User: A phenylalanine stands at the centre of this site on the flagellar biosynthesis repressor FlbT. How does the starting antibody Fv engage it?

Target: MSLKISLKAGERIFVGGAVIQNGPTPCEFLIHNDVPLLREKDILNEDEATSHCRRIQLCVQLMYMDRPNLTGYQKKYAQLVDELLIAAPSTASFVADINHHLAFGEYYHAIKSAKRLVAYEEELIRHAQST

Starting Fv: VH: EVQLQESGPSLVKPSQTLSLTCSVTGDSITSGAWSWIRKFPGNKLEYMGYINSDGNTGYHPSLKSRISITRDTSKNQHYLQLSSVTTEDTATYYCANLYDGYWGEGTLVTVSA VL: DIVLTQSPATLSVTPGDSVSLSCRASQSVSIFLHWYQQKSHESPRLLIKYTSIRESGIPSRFSGSGSGTDFTLSINSVETEDFGMYFCQQLVTASITFGGGTKLEIK

Folding the sequences together gives this model.
Amino acid sequence: MSLKISLKAGERIFVGGAVIQNGPTPCEFLIHNDVPLLREKDILNEDEATSHCRRIQLCVQLMYMDRPNLTGYQKKYAQLVDELLIAAPSTASFVADINHHLAFGEYYHAIKSAKRLVAYEEELIRHAQST
Amino acid sequence: EVQLQESGPSLVKPSQTLSLTCSVTGDSITSGAWSWIRKFPGNKLEYMGYINSDGNTGYHPSLKSRISITRDTSKNQHYLQLSSVTTEDTATYYCANLYDGYWGEGTLVTVSA
Amino acid sequence: DIVLTQSPATLSVTPGDSVSLSCRASQSVSIFLHWYQQKSHESPRLLIKYTSIRESGIPSRFSGSGSGTDFTLSINSVETEDFGMYFCQQLVTASITFGGGTKLEIK
């Protein structure tokens, strides 16, 4: 089964452990085998990590994308999670899912779980602002 | 109902390779991560390693030079190989899904000259 | 690696007693600490996941508490089927370790 990938100029993609950045023109290519894939929209930039849960997502992402610094990201992740669970105990199930995937090297699924945590954080913020 | 069953030889000679099979029924081994754990005489548990849903492995650093975990998804089985065994590898070996808390019955492997 | 230290090593009690088993981690494991029971000639049985969540089918007399480095498994009114080994296990990223166990035995 082949997956067709279209990239904009300069767009990044994570494929099978490699971070690829497209050149100055749009491109298309096929991926012929089943490999982990993370599109630009799923890659969080440091300047976008403006909330507590977005900082958690960034740590999870960097554990996968910046392997030489894995231990540092693991420690920062643990600190951020401790702070989160104290402030918002209702996030525990989301954090549990992230931790399960991280424990078994399933980084794509861990990032997707972290995005669900961010979405939940946004709901909590909206609810607090509307009261 | 998820069931796990270990199988393989109960006696292995020093310097040989220990080979065990975990047969899983009631769930696909591609749906999660599957682990090998051993219990030494004296009730000490040691986590050995896993194979995850993507087929990637992770091993305890003390075993990394000797351990291999593989799978056959068509048979719904995963396998442990531990090379260059010594008497210190005598233990009960379990396969498990640690997220859901499912464990096999365990199989005692004795390493003896 | 994260070392889990369980105490006491052995706890001798009479059925009906309430007990607490301790697990201490060498560094924070947040809430990612599980408790297992293992009876003689049986495989481990998951009792409590993520510090305090009882697994389905586990009696309400079992409860867990703690966070970070200090964790407790409590058994309110021990029954005869509760005697056996109890292990804690941490699951933090790629680090998985078990405690040395506490033997719960009849006095």

Advisor: Every structure and binding effect here is a model prediction, not an experimental finding. Numbering is sequential along each chain; H: and L: mark the binder's heavy and light chains, and target residues have no prefix.

That phenylalanine, Phe104, is surrounded by H:Ala33, H:Tyr50, H:Leu98, L:Leu91 and L:Ile96. CDR-H2 meets the adjoining loop at Glu106, while the light chain lies across the helices bearing Asp82 and Asn99.

User: In the first round, does H:Ser53→Thr/L:Phe32→Leu leave binding intact?

Advisor: No, predicted binding is severely impaired. H:Ser53 hydrogen-bonds to Glu106, and L:Phe32 in CDR-L1 covers Val81, Val95 and Asn99. The variant has no reliable pose, so the cause is unclear. The starting design remains the parent sequence.

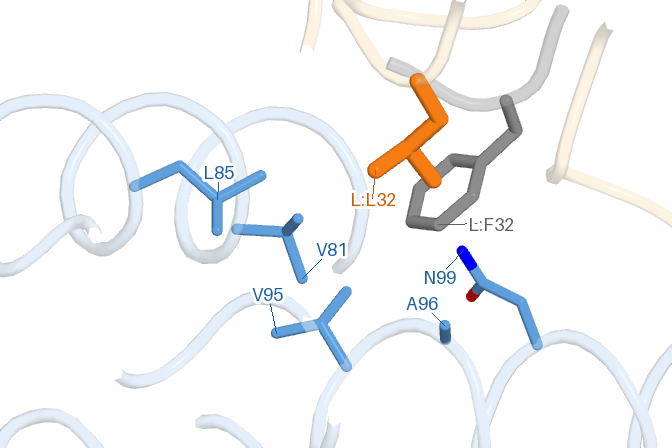
L:Phe32→Leu near Val81, Val95 and Asn99, with the old side chain gray, the new orange and target residues blue. In every panel, a dashed line is a polar contact in that particular model; some don't hold up in repeat predictions, and the text doesn't count them.

User: Does H:Tyr99→Arg/L:Ser30→Thr/L:Val92→Leu/L:Ala94→Thr make a weaker binder?

Advisor: No, a stronger one is predicted, and it becomes the parent sequence. In CDR-H3, H:Arg99 replaces a hydrogen bond to Asp97 with a salt bridge. L:Thr30 trades its Asp82 hydrogen bond for packing against Ala78, Val81 and Asp82, the longer L:Leu92 reaches Tyr77, and L:Thr94 stays peripheral. Charge pairing and added packing may both help.

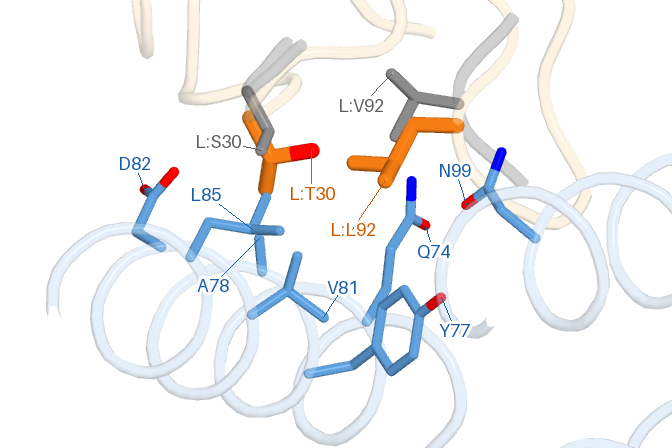
L:Ser30→Thr/L:Val92→Leu beside Tyr77, Ala78, Val81 and Asp82.

User: Imagine the parent sequence with H:Asn52→Phe/H:Ser53→Gly/H:Leu98→Val/H:Arg99→Leu. How does affinity compare?

Advisor: Predicted affinity is far lower. No convincing pose emerges, but these side chains cannot supply H:Asn52's hydrogen bond to the Phe104 backbone, H:Ser53's to Glu106, or the Asp97 salt bridge.

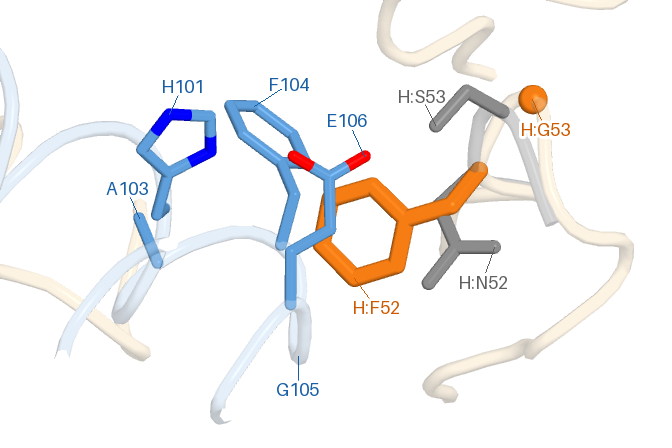
H:Asn52→Phe/H:Ser53→Gly overlaid on the parent pose near Phe104 and Glu106.

User: What does H:Ala33→Asn/H:Ser35→Thr/H:Ser53→Tyr/H:Asp54→Pro do to complex formation?

Advisor: It is predicted to be strongly disfavoured. H:Asn33 gains a hydrogen bond to Glu106, H:Tyr53 exchanges its Glu106 bond for one to His109, and H:Thr35 meets Phe104. However, H:Leu98 and L:Leu91 both lose their packing against Phe104, and H:Pro54 makes no lasting contact. Disturbing the ring's pocket may outweigh the new bonds.

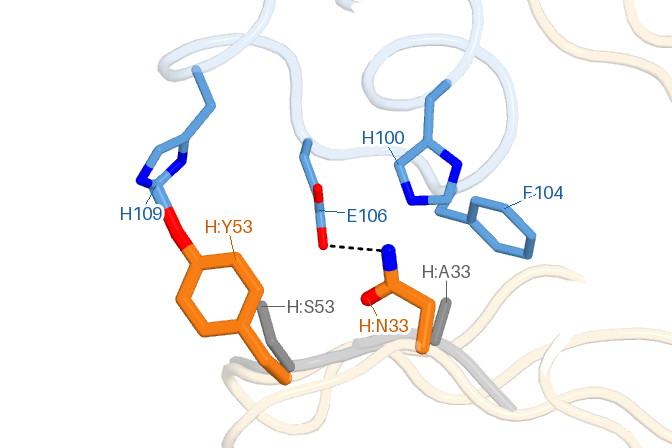
H:Ala33→Asn/H:Ser53→Tyr beside Phe104, Glu106 and His109.

User: Does binding survive H:Tyr50→Val/L:Thr30→Met/L:Tyr50→Gln/L:Thr94→Leu intact?

Advisor: No, modelled binding falls sharply. In the parent sequence, H:Tyr50 lines the Phe104 pocket and bonds to the Gly105 backbone, while L:Tyr50 rests on Ala96. Losing both rings may be costly, though the variant cannot be placed reliably.

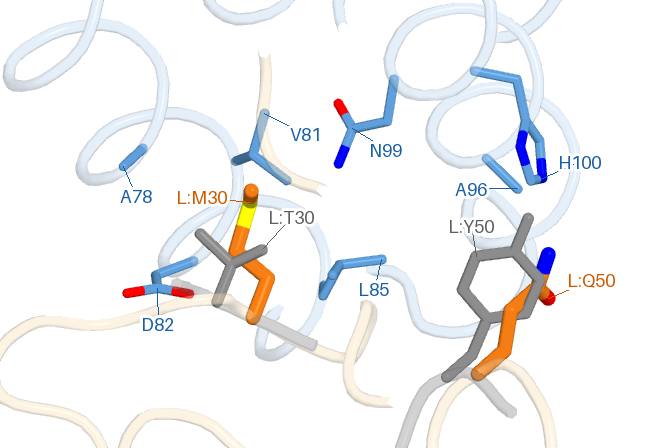
L:Thr30→Met/L:Tyr50→Gln near Val81, Asp82 and Ala96.

User: Does H:Tyr50→Arg/H:Asn52→Phe weaken the binder?

Advisor: Yes, it is predicted to be far weaker. The original CDR-H2 side chains hydrogen-bond to the backbone at Gly105 and Phe104. The new arrangement is uncertain, but phenylalanine cannot make such a bond, and arginine would bring charge to a largely nonpolar pocket.

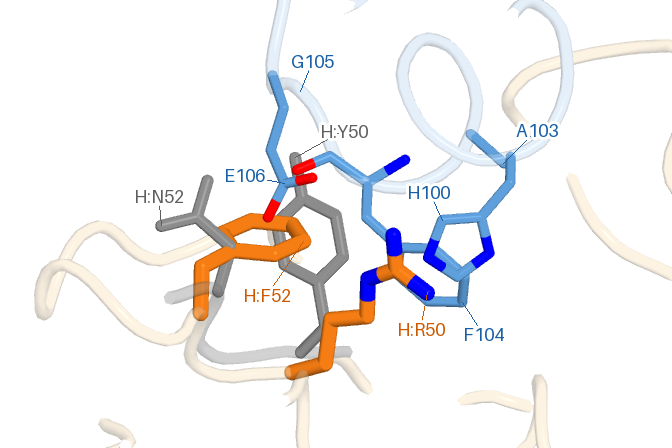
H:Tyr50→Arg/H:Asn52→Phe overlaid on the parent pose around Phe104 and Gly105.

User: Suppose the swaps are H:Arg99→Ile/L:Thr30→Arg/L:Leu91→Ile/L:Thr94→Val. How does affinity compare?

Advisor: Computed affinity is lower. L:Arg30 gains a salt bridge to Asp82, but H:Ile99 gives up the one to Asp97 and packs against His100, His101 and Phe104. L:Ile91 adds His100, and L:Val94 only grazes Ala103. The pose shifts, separating L:Thr93 from Gln74 and breaking H:Tyr50's bond to Gly105, which may outweigh the gains.

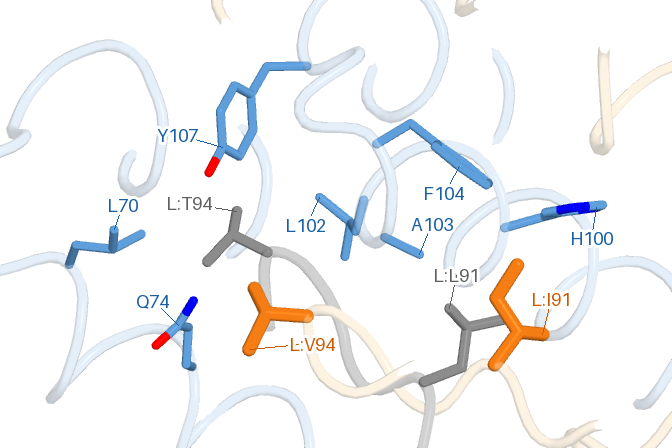
L:Leu91→Ile/L:Thr94→Val near His100, Ala103 and Phe104.

User: Predict the effect of H:Ser35→Tyr/L:Phe32→Val on complex formation.

Advisor: It is predicted to be heavily disfavoured, with no dependable pose. H:Ser35 sits just within reach of Phe104, so tyrosine may crowd the pocket. Valine also offers less surface than L:Phe32 to Val95, Ala96 and Asn99.

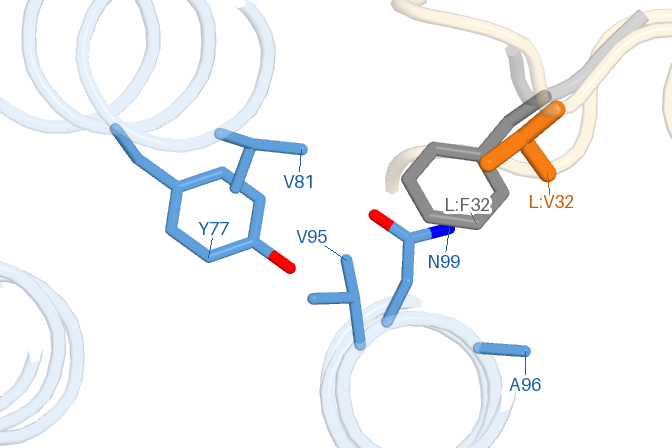
L:Phe32→Val overlaid on the parent pose near Val95, Ala96 and Asn99.

User: Does H:Tyr50→Lys/H:Ser53→Pro/L:Ser28→Gly/L:Leu92→Phe preserve binding?

Advisor: No, predicted binding drops steeply. The swaps remove a ring beside Phe104 and the hydroxyls that bond to Glu106 and Asp82, while adding bulk at Tyr77. Without a settled pose, any could be responsible.

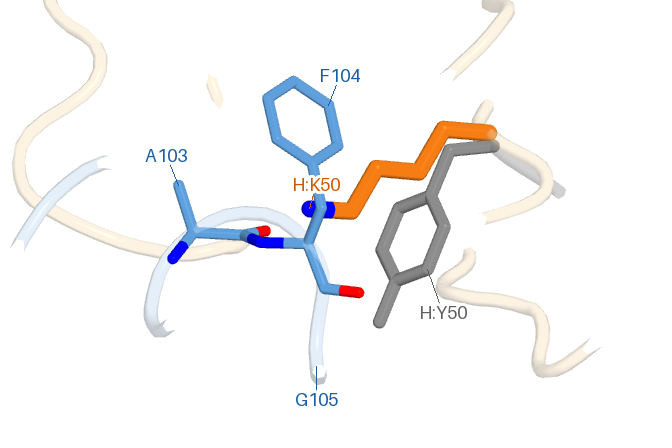
H:Tyr50→Lys overlaid on the parent pose beside Ala103, Phe104 and Gly105.

User: Is the binder weaker with H:Ser53→Gly/H:Leu98→Lys/H:Arg99→Lys/L:Thr93→Asn?

Advisor: Yes, it is predicted to be weaker. H:Gly53 loses the Glu106 hydrogen bond, and H:Lys99, though still positive, loses the Asp97 salt bridge. H:Lys98 stays against Phe104. In CDR-L3, L:Asn93 keeps its backbone bonds but gives up Met63, Tyr77 and the hydrogen bond to Gln74. These losses probably add up.

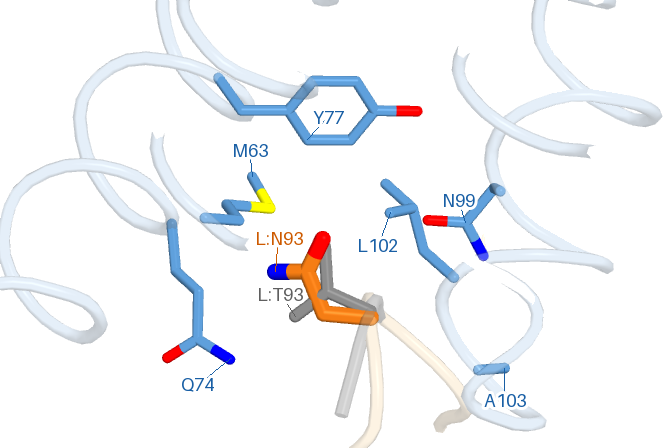
L:Thr93→Asn near Met63, Gln74, Tyr77 and Leu102.

User: Imagine a version differing only by H:Tyr50→Ile/H:Arg99→Ser/L:Gln27→Glu/L:Thr94→Trp. How would its affinity compare?

Advisor: Modelled affinity is far lower, and the pose is uncertain. H:Tyr50's ring and H:Arg99's charge both disappear. L:Gln27 only brushes Lys75, but L:Thr94 sits near Leu70, Leu102 and Tyr107, where tryptophan may not fit.

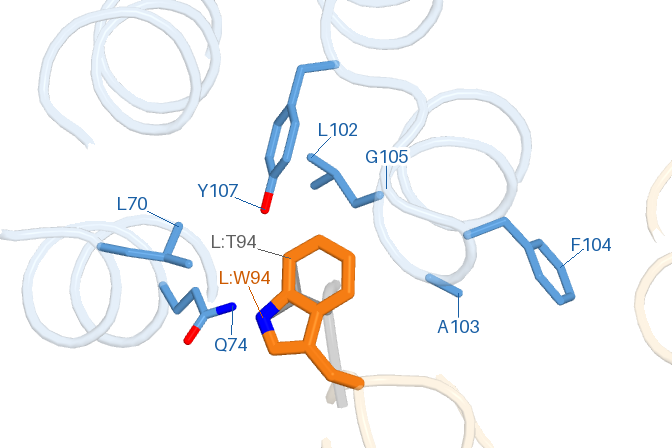
L:Thr94→Trp near Leu70, Gln74, Leu102 and Tyr107.

User: How does H:Arg99→Asp/L:Thr30→Glu/L:Phe32→Thr/L:Leu92→Val affect complex formation?

Advisor: It is expected to be strongly disfavoured. The variant's placement is unresolved, but the new carboxylates would face Asp97 and Asp82, suggesting repulsion. The smaller L:Thr32 and L:Val92 may also lose helix packing.

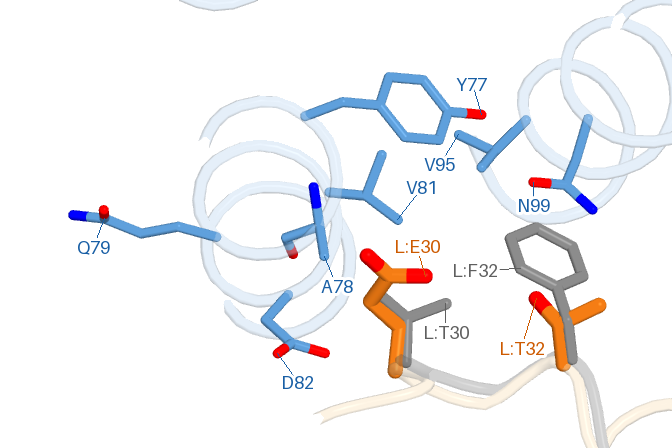
L:Thr30→Glu/L:Phe32→Thr overlaid on the parent pose near Asp82 and Asn99.

User: Does H:Arg99→Asn/L:Leu91→Thr leave binding intact?

Advisor: Yes, and predicted binding improves, making this the parent sequence. H:Asn99 gives up the Asp97 salt bridge but hydrogen-bonds to both the backbone and side chain of His100 and meets Phe104. L:Thr91 trades packing against Ala103 and Phe104 for a second bond to Asn99, which L:Tyr50 now also engages. This polar network appears to repay the losses, though neither swap is tested alone.

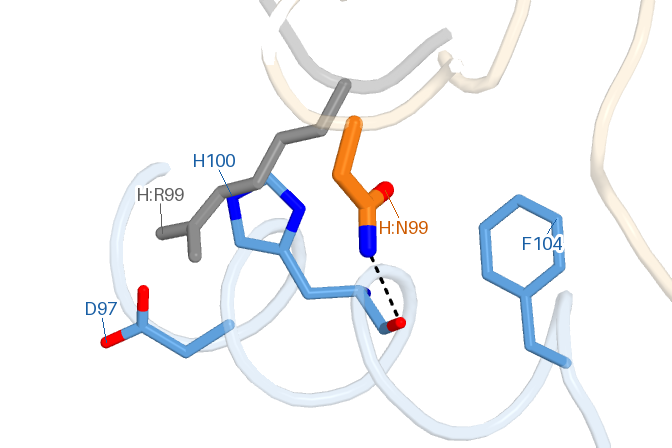
H:Arg99→Asn beside Asp97, His100 and Phe104.

User: Does H:Ser35→Val/L:Gln27→Asp/L:Thr91→Asn/L:Thr93→Arg make a weaker binder?

Advisor: Yes, a much weaker one is predicted. L:Thr91 and L:Thr93 bond to Asn99 and Gln74, and larger replacements may spoil that fit. H:Ser35 and L:Gln27 make only glancing contacts. With no trustworthy pose, the explanation is tentative.

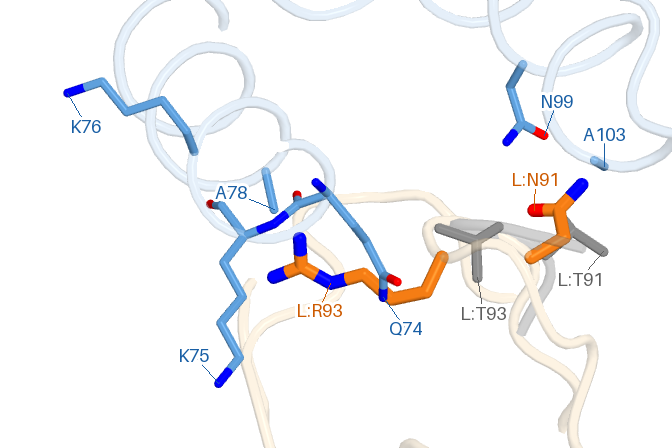
L:Thr91→Asn/L:Thr93→Arg overlaid on the parent pose near Gln74 and Asn99.

User: How would affinity compare after H:Ser35→Arg/H:Tyr50→Trp/L:Tyr50→Thr/L:Ile96→Phe?

Advisor: Computed affinity is far lower, and no clear pose forms. Three swaps add bulk around Phe104 and may overfill its pocket. The shorter L:Thr50 probably cannot keep tyrosine's contacts with Ala96 and Asn99.

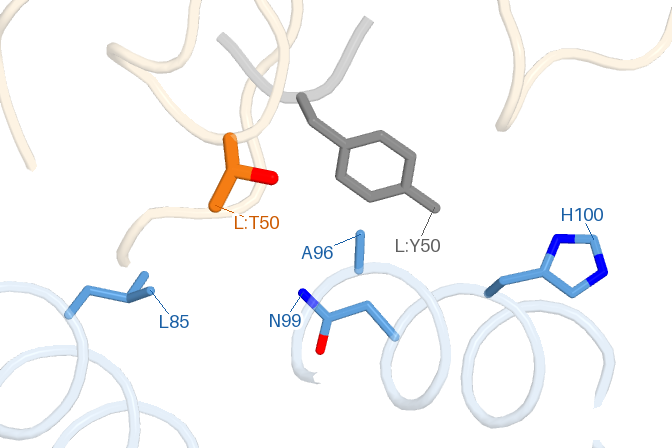
L:Tyr50→Thr near Ala96, Asn99 and His100.

User: Predict the effect of H:Ser53→Thr/H:Asn99→Arg/L:Phe32→Leu/L:Ser95→Gln on complex formation.

Advisor: It is predicted to be favoured, and all four swaps are kept. H:Arg99 retains asparagine's His100 bonds and adds a salt bridge, this time to Glu106. H:Thr53 keeps serine's Glu106 bonds and adds packing there. L:Leu32 holds Asn99 but loses Tyr77 and Val95, while L:Gln95 just reaches Leu70.

The pair H:Ser53→Thr/L:Phe32→Leu severely impairs predicted binding in the starting design, so its effect seems to depend on the surrounding residues.

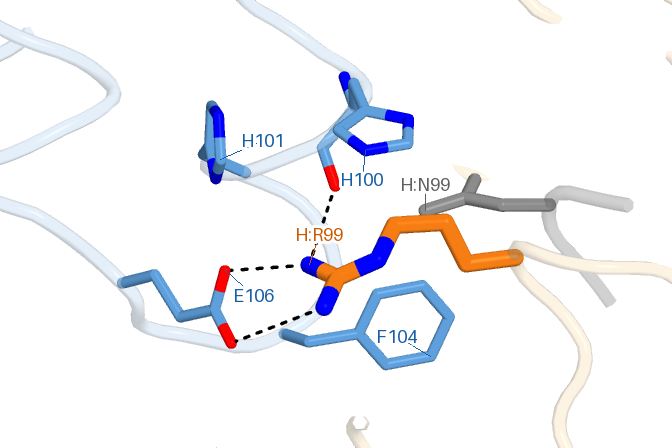
H:Asn99→Arg beside His100, Phe104 and Glu106.

User: Which design is best overall, and what does this target want?

Advisor: The design from that last round is best, with a confidently modelled interface and far better predicted binding than the start.

Final Fv: VH: EVQLQESGPSLVKPSQTLSLTCSVTGDSITSGAWSWIRKFPGNKLEYMGYINTDGNTGYHPSLKSRISITRDTSKNQHYLQLSSVTTEDTATYYCANLRDGYWGEGTLVTVSA VL: DIVLTQSPATLSVTPGDSVSLSCRASQSVTILLHWYQQKSHESPRLLIKYTSIRESGIPSRFSGSGSGTDFTLSINSVETEDFGMYFCQQTLTTQITFGGGTKLEIK

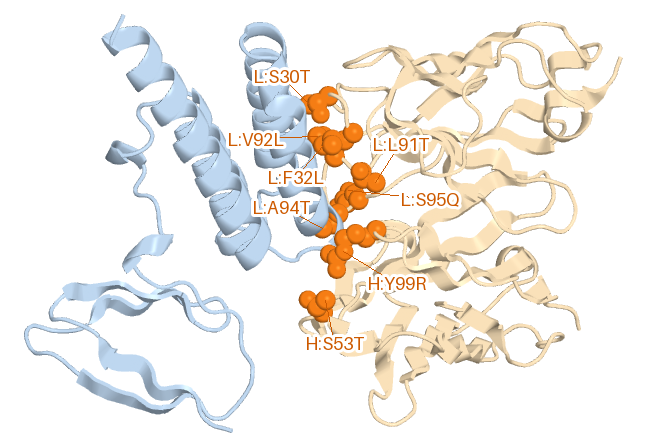
The final complex, with the target pale blue, the binder pale orange and side chains that differ from the start as orange spheres.

The predictions favour a snug, largely nonpolar pocket for Phe104, built from small H:Ala33, aromatic H:Tyr50 and aliphatic H:Leu98 and L:Ile96. Around it they favour polar partners: H:Asn52 for the backbone at Phe104 and Gly105, a small hydroxyl residue such as H:Thr53 for Glu106, and H:Arg99 or H:Asn99 for His100, with arginine also reaching Glu106.

Along the helices, they favour short hydrogen-bonding side chains, with L:Ser28 at Asp82, L:Thr91 at Asn99 and L:Thr93 at Gln74, supported by packing from L:Thr30, L:Ile31, L:Tyr50 and L:Leu92.

Every round combines swaps, so individual preferences are inferences. The predictions argue against replacing H:Tyr50 or H:Asn52, enlarging H:Ser35, crowding Phe104, or placing acidic side chains opposite Asp82 and Asp97.